Nanobody edits against a helix-turn-helix protein from [Clostridium] leptum

Our target is a DNA-binding helix-turn-helix protein from [Clostridium] leptum, or possibly one domain of it. Its site is a mostly helical patch that mixes hydrophobic and charged side chains.

The target sequence is: MKNLFGAILQELRKDHKITQKDLADILGVTSKTISNYETGSQFPDLLIIIKLAEYFDVNMDYLGGRTRISSKWETIEKGLEVNNLNLNLDDLLTLDNEDKKLIISFIKRLRKQKSYPQKNKNSI

The starting nanobody is: QVQLVESGGGLVQPGRSLRLSCAASGYTVSKGYTAWYRQAPGKQRELVASIFSLGSTNYADSVKGRFTISRDNGKNTVYLQMNSLKPEDTAVYYCNVSAITYWGQGTQVTVSS

The two are predicted to dock like this:
């Protein structure tokens, strides 16, 4: 089984334009330790994984390669909470397929008309 | 929306102390990474101190033993206690939350002999 953690870590670090030394300083480890995490010759303990998730603002399942959704659960919940609207994720997910299609098409129309910033890393 | 407001800077004599505050909204400081950076004129921003959700802290070598990062979760605020200030500590101090570019506006610290 491939270990995707090292590749995900390297991509996150490069996407944020920080060096292995920079990340080492943030975590309180050595640059060699970061290099070993990225190559897969060493795996971090749980506390380091938690720090990485906090620093990069991603969930831990994303770091482990178990999901393509990087958003923290709290961020998703806050993003679905809009003042006085009371939408929750379970309401959306329990709709039948026709109602889901209707909502998806409406969302696509609004996004095209309102020119929202494109978010490409957190798609489901 | 994440907003960060730094305060507590000022002009002080060498050897004195200041406490900086970073009040956060839209971000829960107890559940994430918060750091203080500083930038002197003509220099790059540098990490000064950081705190993670479980209380782990790191410091730049130049400030170890003099500066202490802490937080008050009830006020959603992170502090930087700066003791034994030196002219070399003169900079604009910024707080930051995560690798994402959420930065405050900064607070000026000037240590003048």
């Amino acid at each position: 089984m491939k270990n995707l953690f090292g590749a995900i870590l390297q991509e996150l670090r490069k996407d944020h334009k920080i060096t292995q030394k920079d990340l080492a300083d943030i975590l309180g480890v050595t640059s060699k330790t970061i290099s070993n995490y990225e190559t897969g010759s060493q795996f971090p303990d749980l506390l380091i994984i938690i720090k990485l998730a906090e620093y990069f603002d991603v969930n831990m399942d994303y770091l482990g390669g178990r999901t393509r959704i990087s958003s923290k659960w709290e961020t998703i919940e806050k993003g679905l909470e809009v003042n006085n609207l009371n939408l929750n994720l379970d309401d959306l997910l329990t709709l039948d397929n026709e109602d889901k299609k209707l909502i998806i098409s409406f969302i696509k129309r609004l996004r095209k008309q309102k020119s929202y910033p494109q978010k490409n890393k957190n798609s489901i | 929306q994440v907003q960060l407001v730094e305060s507590g800077g000022g002009l002080v004599q060498p050897g004195r102390s200041l406490r900086l505050s970073c009040a956060a909204s839209g971000y829960t400081v107890s559940k994430g990474y918060t750091a203080w950076y500083r930038q002197a004129p003509g220099k790059q921003r540098e990490l000064v101190a950081s705190i993670f959700s479980l209380g782990s802290t790191n410091y730049a070598d130049s400030v170890k033993g003099r500066f202490t990062i802490s937080r008050d979760n009830g006020k959603n605020t992170v502090y930087l206690q700066m003791n034994s200030l030196k002219p070399e500590d003169t900079a604009v101090y910024y707080c930051n939350v995560s690798a994402i570019t959420y930065w405050g506006q900064g607070t000026q610290v000037t240590v003048s002999s």

Numbering runs sequentially along each chain, without an antibody scheme. Every structure and every change in binding here is a prediction, and none has been measured.

At the start, the nanobody's Tyr33 in CDR1 rests against the target's Ile26, Glu54 and Tyr55, and Phe52 in CDR2 against its Ile26, Lys51 and Glu54. Framework Leu47 also touches that isoleucine. From CDR2, Ser53, Ser56 and Asn58 hydrogen-bond to the target's Glu54, Lys51 and Ile26 backbone, respectively. In CDR3, Ala99 lies against the target's His16, Tyr55 and Phe56, with a backbone hydrogen bond to Tyr55. This is our working design, against which each mutant is compared until one replaces it.

The first mutant combines Y33I and A99I, and computed binding goes down sharply. No reliable pose emerges, so we can reason only from the old contacts. Isoleucine lacks the flat ring that spanned three target residues from position 33, and at 99 it adds branched bulk where the two backbones meet. Either could be costly.

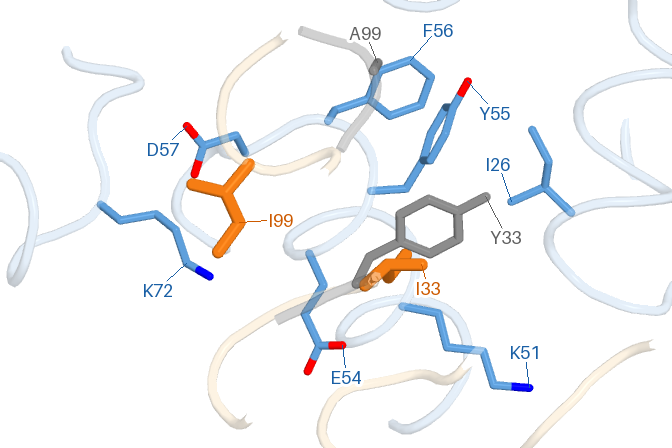
Y33I and A99I are laid onto the earlier pose near the target's Ile26, Glu54 and Tyr55, with old side chains gray, new ones orange and target residues blue. The close-ups each come from a single predicted structure, whose polar contacts are dashed; the text counts only contacts that most of the models share.

Next come Y33S, L54I and S98W, a set computed to be strongly unfavorable. The placement is again uncertain. The nanobody's Leu54 in CDR2 and Ser98 in CDR3 only graze the target beforehand, so the likeliest problem is shrinking Tyr33, although tryptophan could also crowd the target's Tyr55 and Asp57.

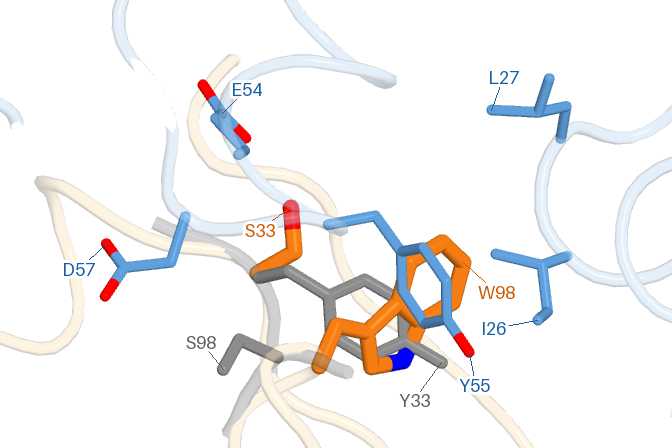
Y33S and S98W are overlaid on the earlier pose by the target's Ile26, Tyr55 and Asp57.

With F52Y and S53D, both in CDR2, the mutant is far inferior by the score and has no dependable pose. Tyrosine adds a hydroxyl that may have no room at position 52. Aspartate replaces a serine that hydrogen-bonds to the target's Glu54, probably setting two negative charges against each other.

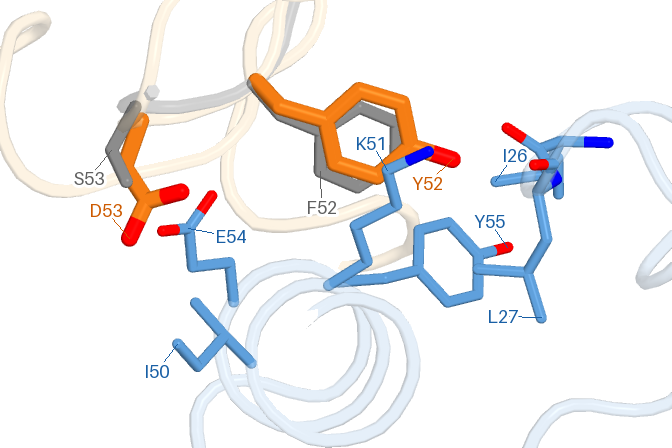
F52Y and S53D appear on the earlier pose beside the target's Ile26, Lys51 and Glu54.

Now take L54D with I100P: computed binding goes up. In the nanobody, Leu54 brushed the target's Leu47 and Ile50, whereas Asp54 lightly touches its Lys51, a suitable neighbor for an acid. Ile100 grazed the target's His16; Pro100 has no steady contact but may stiffen CDR3.

Elsewhere, the nanobody's Tyr33 trades packing on the target's Glu54 for a backbone hydrogen bond, and Ser98 gains hydrogen bonds to the target's His16 and Tyr55. The nanobody's Leu47 and Ala99 give up their packing on Ile26 and His16, respectively. We cannot divide the credit, and both edits enter the working design.

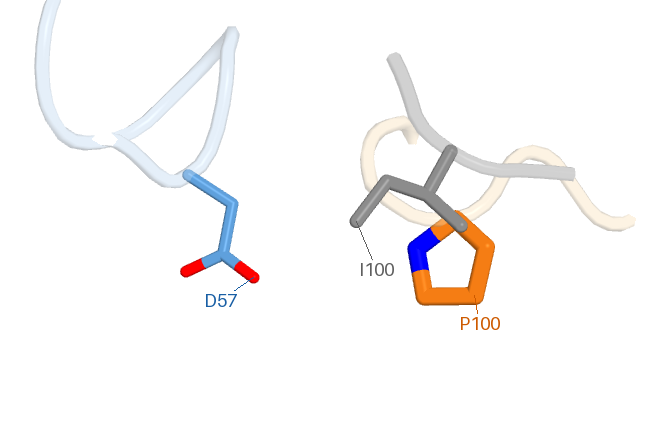
I100P is shown with the target's Asp57.

Pairing F52N with S53D is computed to be highly unfavorable, leaving the pose unresolved. Asparagine is too small to reproduce the phenyl ring's packing along the target's Lys51 and Glu54. Aspartate again faces that glutamate, so the two edits remain confounded.

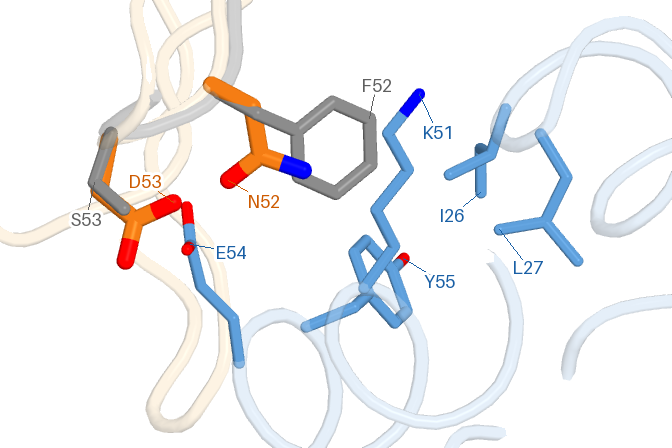
F52N and S53D are set on the earlier pose near the target's Lys51 and Glu54.

For F52K and S56E, computed binding falls steeply and no convincing complex forms. On paper, the new lysine could pair with the target's Glu54 and the new glutamate with its Lys51. Those possible pairs apparently do not make up for replacing an aromatic ring and a short hydrogen-bonding serine.

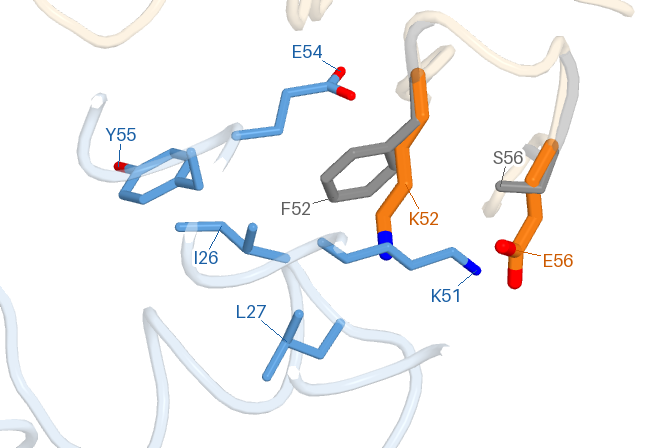
F52K and S56E are overlaid on the earlier pose with the target's Lys51 and Glu54.

The mutant carrying Y33R, S53G and D54S is much inferior by the score. Its placement is unreliable. Arginine puts a charge where the ring met the target's Ile26 and Tyr55, glycine removes the hydroxyl that bonded to its Glu54, and serine removes the acid near its Lys51. Several losses may add together.

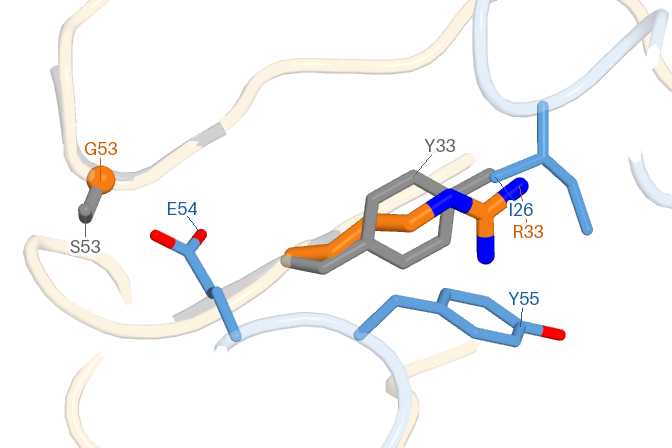
Y33R and S53G sit on the earlier pose by the target's Ile26, Glu54 and Tyr55.

Two aspartates, Y33D and S56D, send computed binding far down, with no trustworthy pose. An acid at 56 might suit the target's Lys51, the serine's old partner. At 33, however, it would face the target's hydrophobic Ile26 and negative Glu54, which looks like a poor match on both counts.

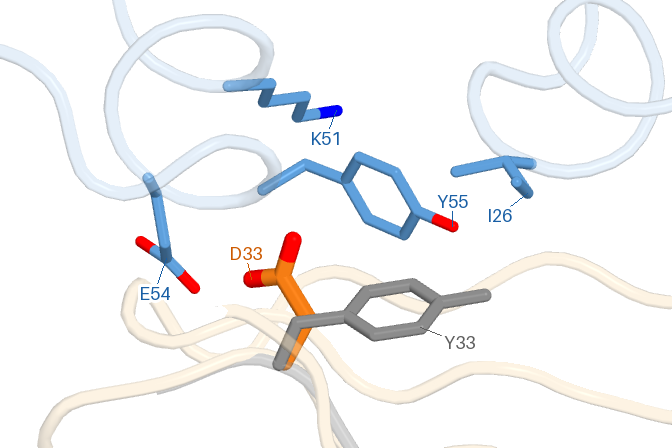
Y33D is placed on the earlier pose among the target's Ile26, Lys51, Glu54 and Tyr55.

What about Y33W with D54G? This pair is computed to be very unfavorable, and the nanobody finds no settled position. Tryptophan is aromatic, but its larger ring may not fit against the target's Ile26 and Tyr55. Glycine also removes the charge near the target's Lys51 and may loosen CDR2.

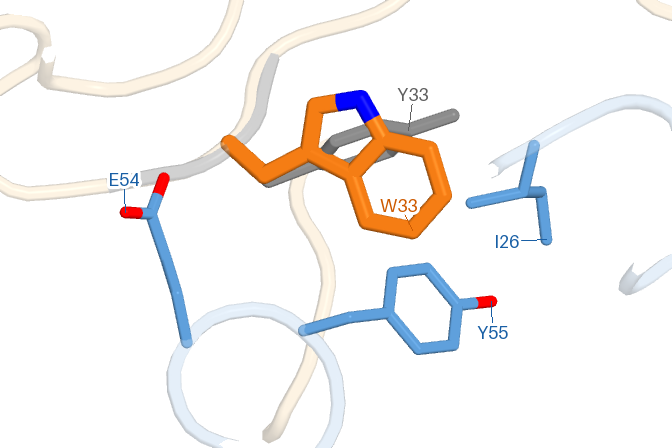
Y33W is drawn on the earlier pose against the target's Ile26, Glu54 and Tyr55.

With S50N and A99G, the mutant is superior by the score. Ser50 in CDR2 only skimmed the target's Ile26, while the longer Asn50 hydrogen-bonds to its backbone. Ala99 had been resting on the target's Phe56 and Asp57; Gly99 instead makes a backbone-to-backbone hydrogen bond with its Tyr55, perhaps helped by glycine's flexibility.

The pose shifts as well. The nanobody's Tyr33, Leu47 and Pro100 now pack against the target's Glu54, Ile26 and His16, respectively, while the hydrogen bonds that Tyr33 and Ser98 gained earlier disappear. Both edits are carried forward.

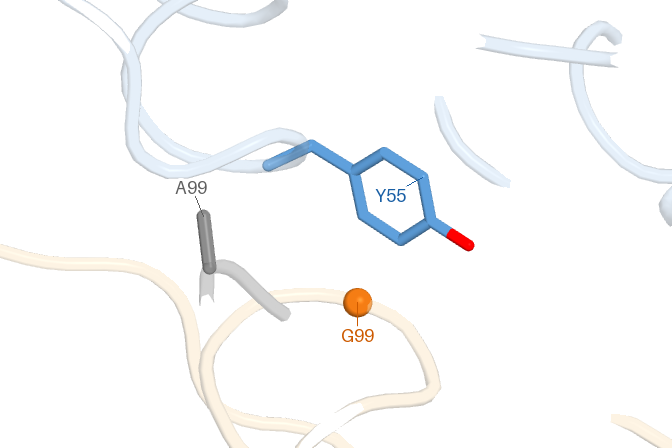
A99G is shown by the target's Tyr55, with the old binder laid onto the new pose.

We then have Y33R and G99A, and computed binding drops a long way. The nanobody sits differently: Arg33 meets the target's Asp25 and Ile26, having left its Glu54 and Tyr55. Ala99 lacks the glycine's bond to that tyrosine and only grazes target residues Asp25 through Gly28. Since alanine at 99 worked at the original site earlier, arginine is the likelier cause.

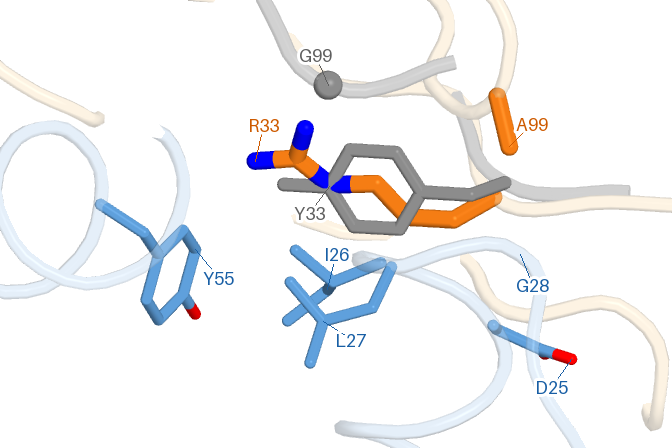
Y33R and G99A appear with the target's Asp25, Ile26 and Tyr55, the old binder overlaid on the new pose.

F52K together with G99P is computed to be strongly unfavorable. In a different pose, the nanobody's Lys52 forms a salt bridge with the target's Asp22, abandoning the ring's contacts with Ile26, Lys51 and Glu54. Pro99, which has no backbone NH to donate, trades the bond to the target's Tyr55 for contact with its Asp25. A new salt bridge seems poor compensation for the original fit.

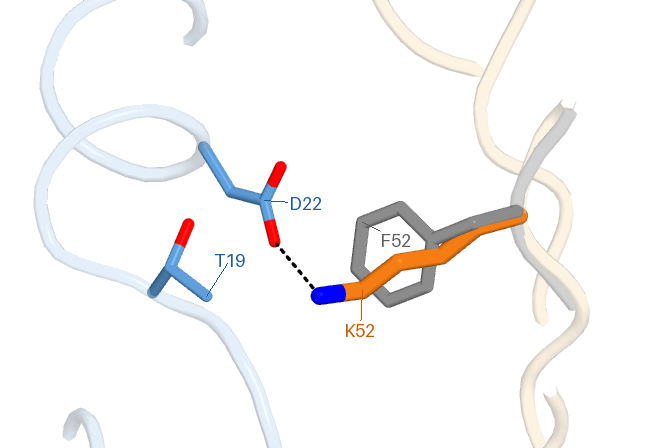
F52K is shown near the target's Thr19 and Asp22, with the old binder laid onto the new pose.

When K31G, T34S and S98K come together, computed binding goes up. At position 98, serine hydrogen-bonded to the target's Asp57; lysine keeps the packing there and forms a salt bridge, this time within the existing site. In CDR1, Gly31 drops the lysine's faint contacts with the target's Glu54 and Lys72, and position 34 has no steady contact before or after.

The nanobody's Tyr33 again swaps packing for a backbone bond to the target's Glu54, and Pro100 gains packing on the target's Tyr55 as Gly99 loses its bond there. The salt bridge is the most plausible explanation, though it is not isolated. All three edits join the working design.

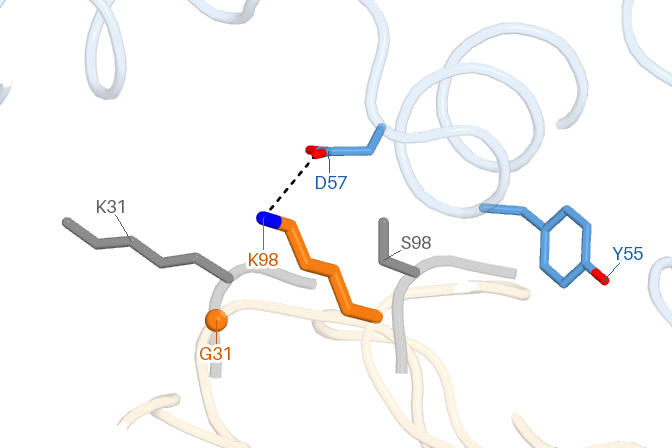
S98K and K31G are shown with the target's Tyr55 and Asp57.

N50S and D54L restore two starting residues, and the result is inferior by the score. Ser50 loses the hydrogen bond to the backbone of the target's Ile26, and Leu54 brushes the target's Ile50 instead of its Lys51. This supports keeping the nanobody's Asn50 and Asp54 without telling us which matters more.

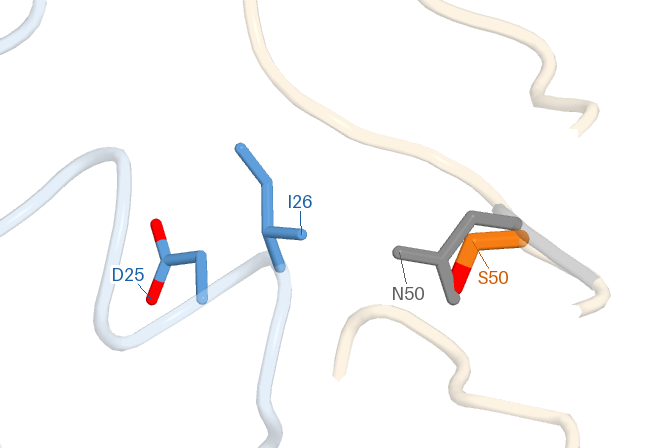
N50S is shown beside the target's Asp25 and Ile26.

Combining Y33S, N50D and F52A lowers computed binding greatly and leaves no credible pose. Both rings covering the target's Ile26 are gone. Aspartate also lacks asparagine's amide donor, which probably supplied the hydrogen bond to that residue's backbone.

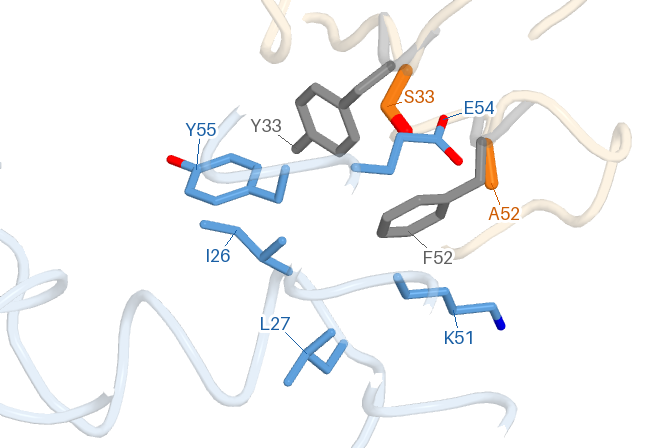
F52A and Y33S are overlaid on the earlier pose around the target's Ile26, Glu54 and Tyr55.

The pair Y33S and K98N is far inferior by the score, with an uncertain placement. Serine cannot cover the target's Ile26 and Tyr55 as the ring did, and neutral asparagine cannot keep the salt bridge to its Asp57. Earlier working designs managed without that bridge, which points more toward the lost ring.

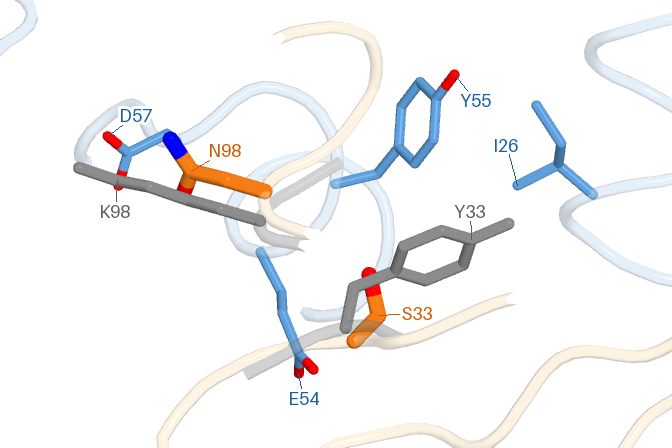
K98N and Y33S are laid onto the earlier pose near the target's Ile26, Tyr55 and Asp57.

S34N with P100L is computed to be unfavorable. Position 34 still has no steady contact, so contacts say little about that edit. Pro100 packed against the target's His16 and Tyr55, whereas Leu100 only skims these and Ile18. The nanobody's Gly99 regains its bond to the target's Tyr55, but Tyr33 loses its bond to Glu54. Proline's compact, rigid ring may fit this edge better.

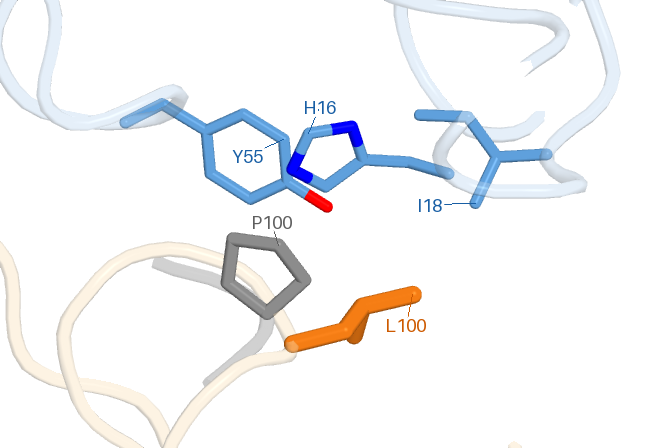
P100L is shown with the target's His16, Ile18 and Tyr55.

With Y33H, D54G and P100S, computed binding goes down heavily, and no pose is reliable. Histidine offers the target's Ile26 and Tyr55 a smaller, more polar ring. The other edits remove the acid near its Lys51 and the proline against its His16 and Tyr55, so any of the three may contribute.

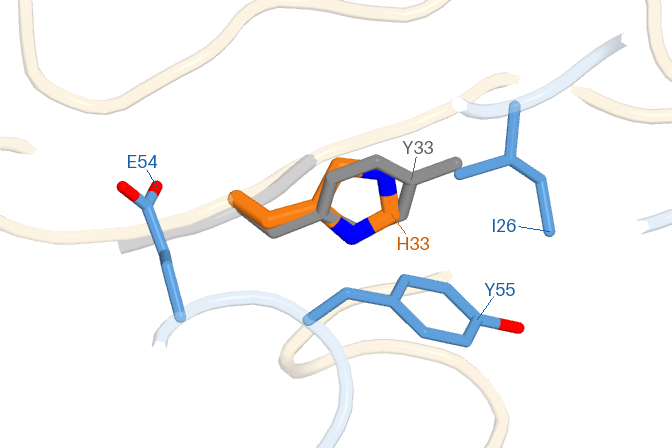
Y33H is set on the earlier pose by the target's Ile26, Glu54 and Tyr55.

The mutant with F52L and S56Q is much inferior by the score and cannot be placed with confidence. Leucine stays hydrophobic but lacks the flat face that lay against the target's Ile26, Lys51 and Glu54. Glutamine can hydrogen-bond, yet may be too long to meet that lysine as serine did.

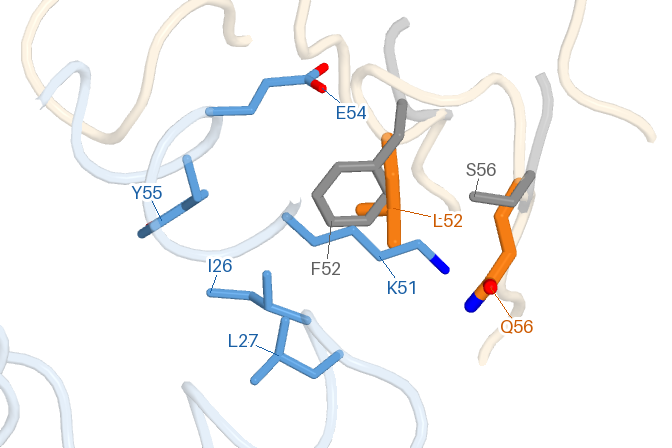
F52L and S56Q appear on the earlier pose beside the target's Ile26, Lys51 and Glu54.

The best design overall carries K31G, T34S, S50N, L54D, S98K, A99G and I100P. It is far superior to the start by the score, and its interface is predicted with confidence.

Its sequence is: QVQLVESGGGLVQPGRSLRLSCAASGYTVSGGYSAWYRQAPGKQRELVANIFSDGSTNYADSVKGRFTISRDNGKNTVYLQMNSLKPEDTAVYYCNVKGPTYWGQGTQVTVSS

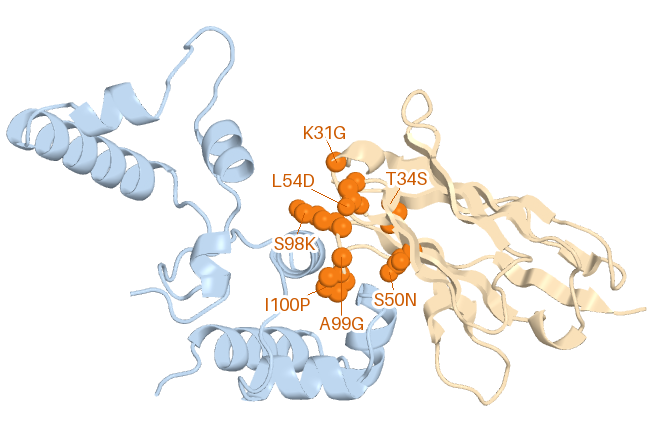
The whole final complex has the target in pale blue and the binder in pale orange, with side chains that differ from the start as orange spheres.

So what does this target want? The predictions favor the nanobody's Tyr33 and Phe52 as an aromatic core over the target's Ile26, Lys51, Glu54 and Tyr55, with framework Leu47 against its Asp25 and Ile26. Around that core, they favor neutral hydrogen-bonding side chains: asparagines at 50 and 58 for the backbone of the target's Ile26, and serines at 53 and 56 for its Glu54 and Lys51. At the rim, they favor lysine at 98 for the target's Asp57, glycine at 99, proline at 100 against its His16 and Tyr55, and, more tentatively, aspartate at 54 near its Lys51.

They argue against replacing either core ring, even with another aromatic, against putting an acid at 53, and against enlarging the serine at 56. Because every mutant carries several edits, these preferences are inferences from combinations. The predicted gains all come from keeping the core and adjusting the residues around it.